Substitutions in a nanobody against a RimJ/RimL family N-acetyltransferase

The starting design is a 112-residue nanobody modelled against several strands and nearby loops of a RimJ/RimL family N-acetyltransferase from Micrococcaceae. Every structure here is computed, and every statement about binding is a prediction from the modelled interface, not a measurement.

Target sequence: MELIDFSQPPTLTDDGLTLRKHRLEDVDAVYERCRDAASIAWTTIPREYTRDMAEEYVKGLLAGDGPTWSWALEADGTYAGTLDLRFSGVDNAEELELARADAERFGGVRPLPTGEVGFVTHPAFRGRGLMGRAVRLGLGEAFRRGLIERAVWKAKAGNVGSLKAARAAGFPPHIEAPAILSERGINNDGWVSVLTREQWETAQSEAG

Starting nanobody: EVQLVESGGGLVQAGGSLRLSCVASGITGPLKNMAWYRQPPGNERDWVATITNSGTKYADSVKGRFTVSRDNAKNTLYLQMNSLEPEDTATYYCWDQDYLIWGQGTLVTVSS

The two are predicted to dock like this:
Amino acid sequence: MELIDFSQPPTLTDDGLTLRKHRLEDVDAVYERCRDAASIAWTTIPREYTRDMAEEYVKGLLAGDGPTWSWALEADGTYAGTLDLRFSGVDNAEELELARADAERFGGVRPLPTGEVGFVTHPAFRGRGLMGRAVRLGLGEAFRRGLIERAVWKAKAGNVGSLKAARAAGFPPHIEAPAILSERGINNDGWVSVLTREQWETAQSEAG
Amino acid sequence: EVQLVESGGGLVQAGGSLRLSCVASGITGPLKNMAWYRQPPGNERDWVATITNSGTKYADSVKGRFTVSRDNAKNTLYLQMNSLEPEDTATYYCWDQDYLIWGQGTLVTVSS
């Protein structure tokens, strides 16, 4: 069984799109995307975002504190966004230690191995289908390695851009989940979709 | 492994009542964020009611007629359905919002 260093997400490529580990050179682009009104409206990004916050964010991703693969998307060499895949319920000795703090919220019961996606597309790269391709690529790697039995996507209700990316990546139609998301002390209605390994395998068979 | 099993569905006349149960297994500690959904024949799955530590919420179509509750000593979520109408006919599903899993469903048929 392969041990996973979550601070070292695998580099993945597909036709001009690269998913790679973040680097300090990404700070300026992260800062730019986080000041965008749409990014703030649909994610947990603070409304008064500073460059120091962007730097702290990127440094945190490099440190790899949680059971998360965090990718910077590159489109033809330019930063295009961030994709996170947060693992829970994994059954690997090193991964289990990193995931145990997360497991405490389940009362010590280990759930099905799950990857929850989170992503933000840089505003200059929206509308090109890049994030849907990136999510498909990242989930494919996690499924092929046997790290997850299902993937989860959540978004604020109304975030059509996020929904389109999730659907393009193979997530089935979402359900409405009132009061599931918390932001700035306010519970928001959310959209949720779960992609099982069986569904992913069926999609691979039909595409191939 | 966490599993949810619904029961209590059946045939009932309009104006009647039913109580649905959803027993959770494979968890330790109390049930937390749970919900009921329903899928009318030939339709999509619709939200019915949610219970969290902060309280309860209901879809407008069931407010005042349905009550969601939980009994953590039994790891069981309940849906009390009163004043049932034919449009309440559906398969009712239990949803755990923390584990993001469904039960297998229990059919409720309300005849006029």
């Amino acid at each position: 069984m392969e041990l996973i260093d979550f601070s070292q997400p695998p580099t993945l490529t597909d036709d001009g799109l690269t998913l790679r580990k973040h680097r300090l050179e990404d700070v300026d682009a992260v800062y730019e995307r986080c000041r965008d009104a749409a990014s703030i409206a649909w994610t947990t990004i603070p409304r008064e975002y500073t460059r120091d916050m962007a730097e702290e964010y990127v440094k945190g991703l490099l440190a790899g504190d949680g059971p998360t693969w965090s990718w910077a998307l590159e489109a033809d060499g330019t930063y295009a966004g961030t994709l996170d895949l947060r693992f829970s319920g994994v059954d690997n000795a090193e991964e289990l230690e990193l995931a145990r703090a997360d497991a405490e919220r389940f009362g010590g019961v280990r759930p099905l191995p799950t990857g929850e996606v989170g992503f933000v597309t840089h505003p200059a790269f929206r509308g090109r289908g890049l994030m849907g391709r990136a999510v498909r690529l990242g989930l494919g790697e996690a499924f092929r390695r046997g790290l997850i039995e299902r993937a989860v996507w959540k978004a604020k209700a109304g975030n059509v851009g996020s929904l389109k990316a999730a659907r393009a990546a193979g997530f089935p139609p979402h359900i409405e989940a009132p009061a599931i998301l918390s932001e700035r002390g306010i519970n928001n209605d959310g959209w949720v979709s779960v992609l099982t390994r069986e569904q992913w395998e069926t999609a691979q068979s039909e595409a191939g | 492994e966490v599993q949810l099993v619904e029961s209590g569905g059946g045939l009932v006349q309009a104006g009647g009542s039913l109580r649905l149960s959803c027993v959770a297994s494979g968890i330790t500690g109390p049930l937390k964020n749970m919900a009921w959904y329903r899928q009318p024949p030939g339709n999509e799955r619709d939200w019915v009611a949610t219970i969290t530590n902060s309280g309860t919420k209901y879809a407008d179509s069931v407010k005042g007629r349905f009550t969601v509750s939980r009994d953590n000593a039994k790891n069981t979520l309940y849906l009390q359905m009163n004043s049932l109408e034919p449009e309440d006919t559906a398969t009712y599903y239990c949803w755990d919002q923390d584990y993001l899993i469904w039960g297998q469903g229990t059919l409720v048929t309300v005849s006029s």

Numbering runs sequentially along each chain, without an antibody scheme. In the binder's CDR3, the backbones of Tyr99 and Leu100 hydrogen bond to target Arg150, while Trp95 rests on target Ile175 and Gln97 on target Ile180. The framework joins in: Trp102 and Trp47 lie against target Ile175 and Pro178 respectively, and Tyr37 bonds to the backbone of target Glu176. Each trial is made from, and compared with, the best design so far, called the reference.

Trial 1 changes asparagine 53 to aspartate, at a CDR2 position with no steady target contact. The modelled interaction is essentially unchanged, so the reference stays. Asp53 finds no partner either, which probably explains why the added charge matters little.

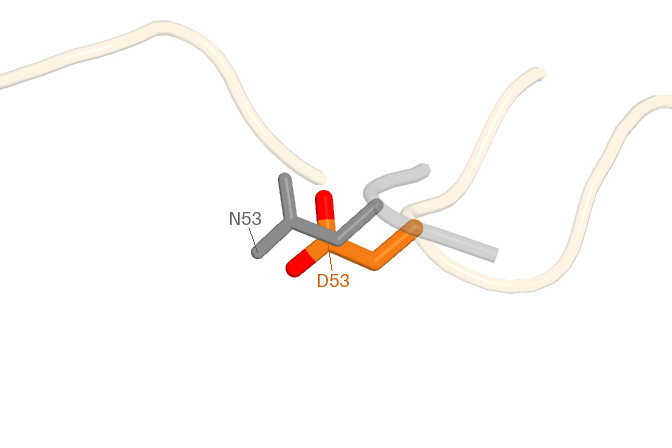
Asparagine 53 to aspartate, with the old side chain gray and the new one orange; target residues, blue in close-ups, are too distant to appear here. Only one of the repeated predictions is pictured each time, with dashes for its possible hydrogen bonds; the text counts only contacts that most of the models share.

Trial 2 changes threonine 28 to valine, lysine 32 to tyrosine and leucine 100 to aspartate. In CDR1, Thr28 bonds to the backbone of target Gly107 and Lys32 grazes target Arg105. Leu100 lies against target Val152, Lys154, Val192 and Val194. The set is expected to hurt badly and is dropped. No reliable pose emerges. Placing a carboxylate among three valines is a plausible cause, though the substitutions are not separated.

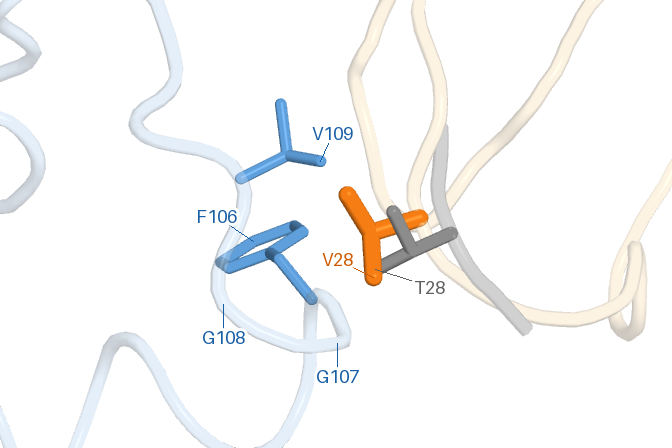
Threonine 28 to valine, overlaid on the earlier pose beside target Phe106, Gly107, Gly108 and Val109.

Trial 3 changes lysine 57 to arginine, tryptophan 95 to alanine and aspartate 98 to phenylalanine. Lys57, in CDR2, forms a salt bridge with target Asp189, Trp95 covers target Ile175, and Asp98 brushes target Phe106. The modelled interaction gets much weaker, and the reference stands. The binder cannot be placed with confidence, perhaps because alanine cannot replace the broad nonpolar face of tryptophan.

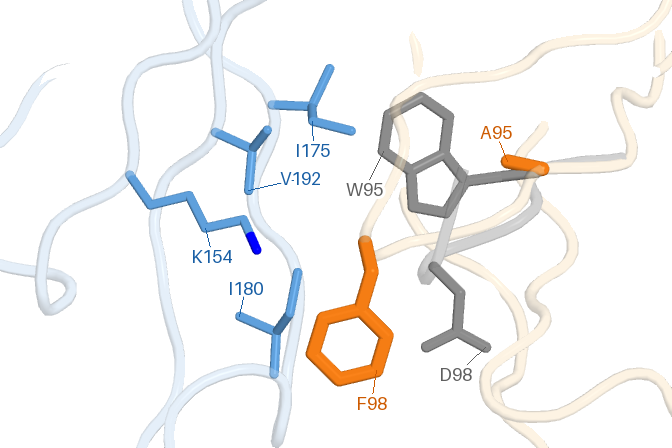
Aspartate 98 to phenylalanine and tryptophan 95 to alanine, overlaid on the earlier pose with target Lys154, Ile175, Ile180 and Val192.

Trial 4 changes glycine 26 to serine, threonine 50 to phenylalanine and isoleucine 101 to leucine, one in each CDR. The old residues only skim target Val109, Pro178 and Arg150, respectively. This is expected to hurt and is not kept. The binder adopts a different pose: Phe50 meets target Met53 and Glu56, the Leu101 backbone bonds to target Thr44, and Ser26 has no steady partner. The bulky ring may fit the original arrangement poorly.

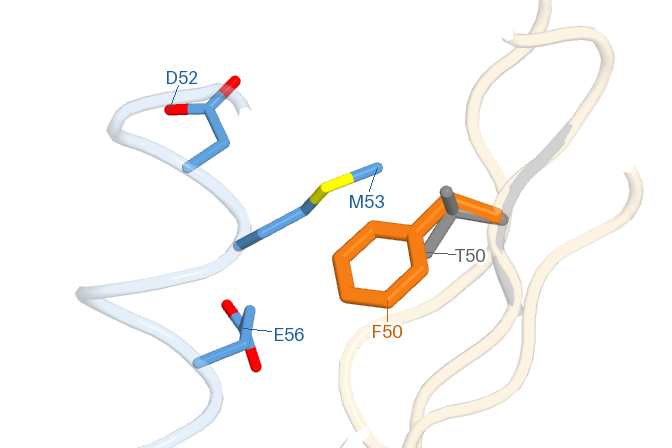
Threonine 50 to phenylalanine near target Asp52, Met53 and Glu56, with the old binder overlaid on the new pose.

Trial 5 changes glycine 26 to phenylalanine, tyrosine 99 to arginine and leucine 100 to tyrosine. Gly26 skims target Val109, Tyr99 leans on target Phe106 and bonds to its backbone, and Leu100 occupies the valine patch. The modelled interaction gets stronger, and this becomes the reference.

Phe26 now rests on target Val109, while Arg99 gives up target Phe106 but keeps the backbone bond to Arg150. Tyr100 retains target Arg150 and Val152 and adds hydrogen bonds to Glu116 and Lys154. The pose shifts, bringing binder Asn33 and Thr50 onto target Ile180, with Thr50 also bonding to the backbone of target Pro178. Tyrosine plausibly suits a nonpolar patch with a charged rim, but no single substitution can take the credit.

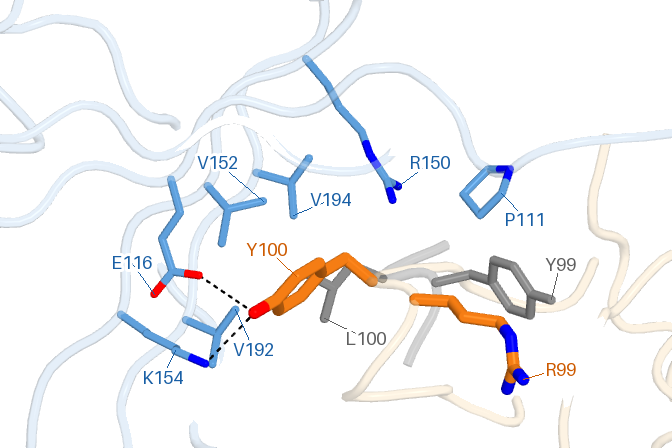
Leucine 100 to tyrosine and tyrosine 99 to arginine, with target residues including Glu116, Arg150, Val152 and Lys154.

Trial 6 changes phenylalanine 26 to glycine, asparagine 53 to aspartate and lysine 57 to arginine. Phe26 touches target Val109, Asn53 is free, and Lys57 contacts target Ala179 and Asp189. The predicted effect is about neutral, so the reference is retained. Arg57 preserves both contacts, including the salt bridge, while Gly26 hardly reaches target Val109. This suggests that the Phe26 ring is dispensable, unless the other substitutions offset its loss.

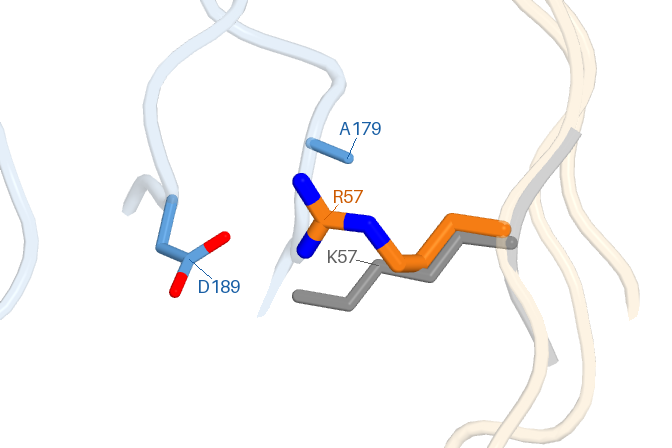
Lysine 57 to arginine beside target Ala179 and Asp189.

Trial 7 changes lysine 57 to phenylalanine, arginine 99 to tryptophan and isoleucine 101 to valine. Lys57 pairs with target Asp189, and the Arg99 backbone bonds to target Arg150, which Ile101 grazes. The modelled interaction gets weaker, and the set is discarded. Phe57 keeps target Ala179 but cannot form the salt bridge. Trp99 adds contact with target Pro111, binder Glu1 reaches target Leu112, and Val101 changes little. Meanwhile, binder Thr50 loses target Pro178 and Ile180, and binder Thr52 loses a hydrogen bond to target Asn187. The extra packing apparently cannot repay these CDR2 losses.

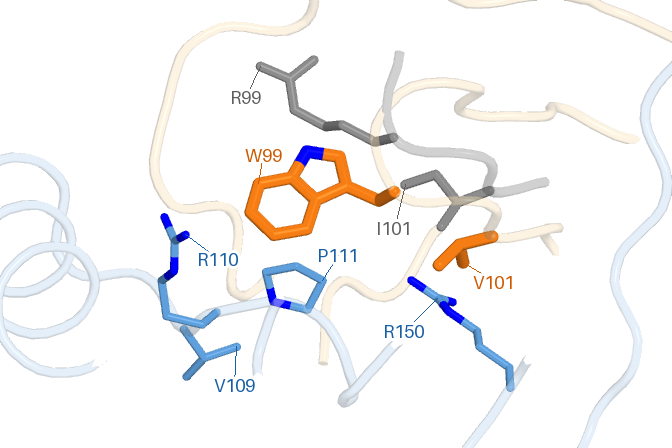
Arginine 99 to tryptophan and isoleucine 101 to valine, with target Val109, Arg110, Pro111 and Arg150.

Trial 8 changes methionine 34 to isoleucine, tryptophan 95 to glutamate and isoleucine 101 to tyrosine. Met34, in CDR1, lightly touches target Ile180, Trp95 sits on target Ile175, and Ile101 brushes target Arg150. Together they are expected to hurt greatly, and none is kept. The pose is uncertain. As in trial 3, losing Trp95 is a suspect, here with a charge facing nonpolar surface, but again it is not isolated.

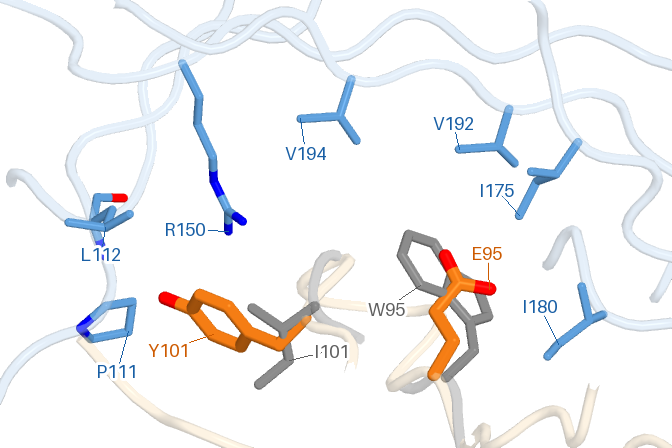
Tryptophan 95 to glutamate and isoleucine 101 to tyrosine, overlaid on the earlier pose with target residues including Arg150, Ile175 and Val192.

Trial 9 changes only tyrosine 100 to glutamate. Tyr100 lies on target Val152 and bonds to Glu116, Lys154 and Arg150. The modelled interaction gets far weaker, leaving the reference in place. There is no trustworthy pose, but position 100 is clearly responsible. Glutamate probably pays to shed water beside the valines and may be repelled by target Glu116.

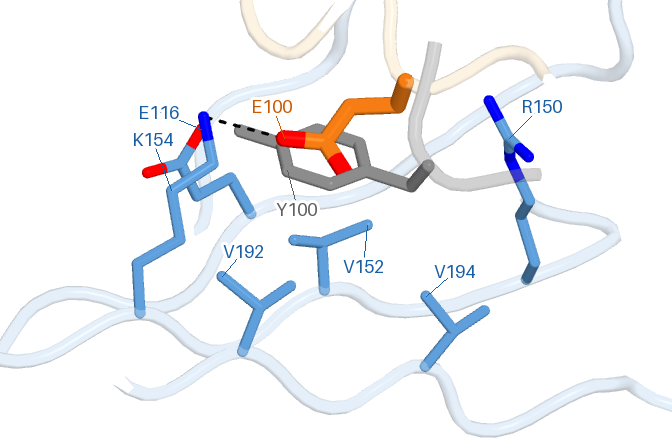
Tyrosine 100 to glutamate, with target residues including Glu116, Val152, Lys154 and Val192.

Trial 10 changes asparagine 33 to leucine in CDR1, where Asn33 sits against target Ile180. This is expected to hurt severely and is dropped. Leu33 only skims target Ile180, Ser182 and Asn187, although binder Tyr37 gains target Ile175. The site may need asparagine's shape or polarity, but the contacts do not explain so large a loss.

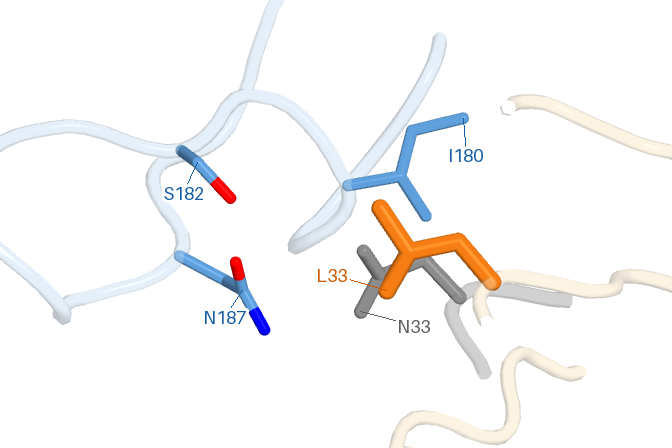
Asparagine 33 to leucine near target Ile180, Ser182 and Asn187.

Trial 11 changes asparagine 53 to aspartate on the current reference, where Asn53 still lacks a steady partner. It is expected neither to help nor to hurt, and is not carried forward. Asp53 again makes no lasting contact.

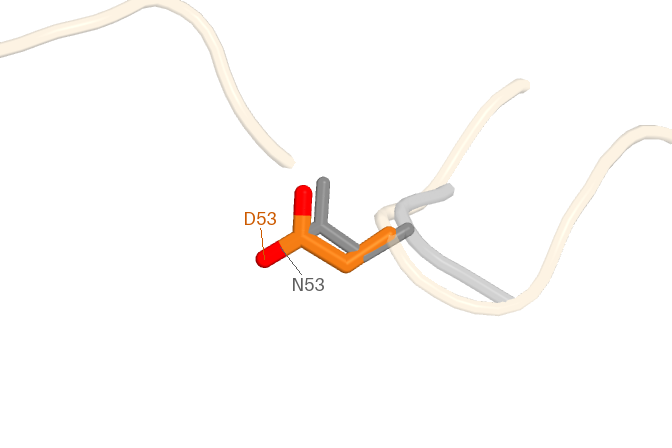
Asparagine 53 to aspartate, with no target residue near enough to draw.

Trial 12 changes arginine 99 to glutamate. Arg99 holds target Arg150 through its backbone. The modelled interaction gets weaker, so arginine stays. The backbone bond survives and binder Tyr37 gains target Ile175, but binder Thr50 and Thr52 lose the same contacts as in trial 7. Position 99 may influence how CDR2 is seated. Notably, an acid near target Arg150 yields no salt bridge.

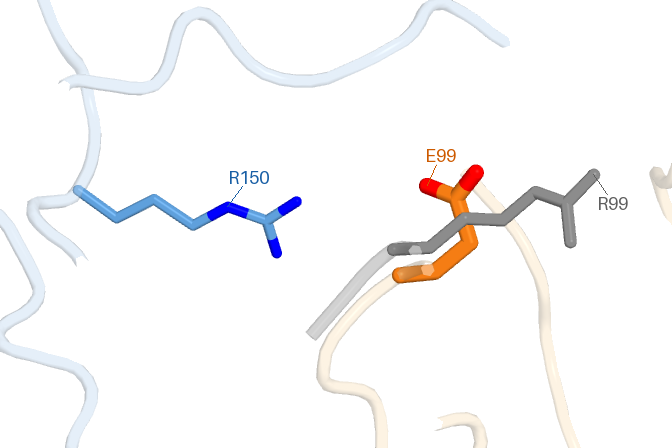
Arginine 99 to glutamate beside target Arg150.

Trial 13 changes glutamine 97 to alanine, where Gln97 rests on target Ile180. The substitution is expected to help and joins the reference. Ala97 still reaches Ile180, and binder Trp95 gains contacts with target Ala177 and Val192. The smaller side chain probably lets the tryptophan settle more fully against the strands.

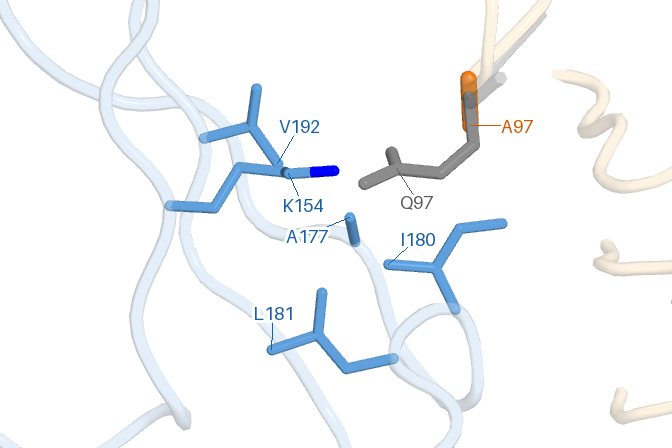
Glutamine 97 to alanine, with target Lys154, Ala177, Ile180, Leu181 and Val192.

Trial 14 changes threonine 28 to tyrosine, threonine 50 to asparagine and alanine 97 to leucine. Thr28 now lies against target helix residues Asp102 and Phe106, Thr50 bonds to the target's Pro178 backbone and touches Ala179, and Ala97 meets target Ile180. The modelled interaction gets much weaker, and the reference holds. No dependable pose results. All three side chains grow, so crowding is a reasonable guess.

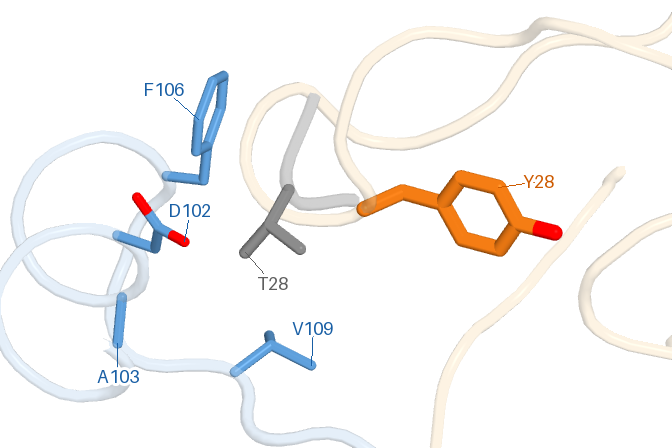
Threonine 28 to tyrosine, overlaid on the earlier pose with target Asp102, Ala103, Phe106 and Val109.

Trial 15 changes threonine 52 to arginine, serine 54 to aspartate and tyrosine 100 to alanine. Thr52 bonds to target Asn187, which Ser54 brushes. Tyr100 now lies against target Arg150, Val152, Val192 and Val194 and bonds to Lys154. The combination is expected to hurt heavily and is set aside. Arg52 keeps the Asn187 bond and Asp54 remains peripheral, but Ala100 retains only target Arg150 and Val152, and binder Lys57 loses its salt bridge. Those losses likely outweigh new backbone bonds from binder Ala97 and Asp98 to target Lys154.

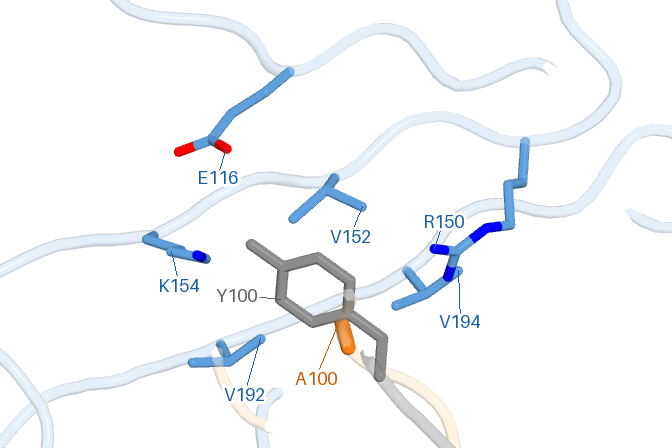
Tyrosine 100 to alanine, with target Glu116, Arg150, Val152, Lys154, Val192 and Val194.

The best design overall comes from trial 13 and carries Phe26, Ala97, Arg99 and Tyr100. Its modelled interaction is far stronger than the starting design's, with moderate confidence in the predicted interface.

Final nanobody: EVQLVESGGGLVQAGGSLRLSCVASFITGPLKNMAWYRQPPGNERDWVATITNSGTKYADSVKGRFTVSRDNAKNTLYLQMNSLEPEDTATYYCWDADRYIWGQGTLVTVSS

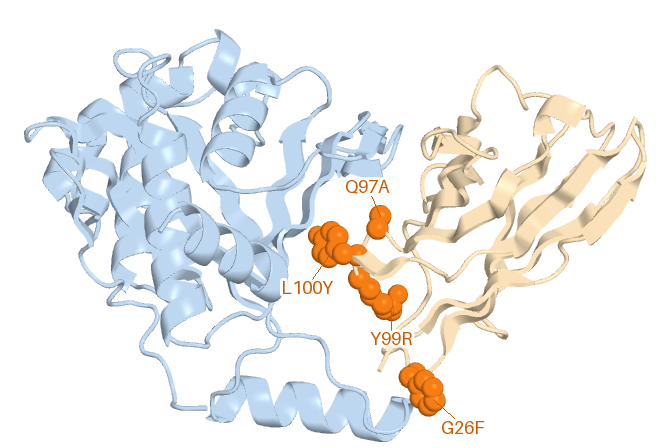
The final complex, with the target pale blue, the binder pale orange and side chains that differ from the start as orange spheres.

The predictions favor a binder that covers the target's nonpolar strand surface with large rings: Tyr100 over the valines, with its hydroxyl near target Lys154, and Trp95 on target Ile175, Ala177 and Val192, beside a small Ala97. Framework Tyr37, Trp47 and Trp102 extend that surface, though none is varied. Around it, the predictions favor binder Asn33, arginine over glutamate at 99, hydrogen-bonding threonines at 50 and 52, and lysine or arginine at 57 facing target Asp189. Binder position 53 accepts aspartate, and 26 appears tolerant. The clearest things to avoid are glutamate at 99 or 100 and leucine at 33. Combined trials also argue, less directly, against replacing Trp95, shrinking Tyr100 or adding bulk at 28, 50 and 97.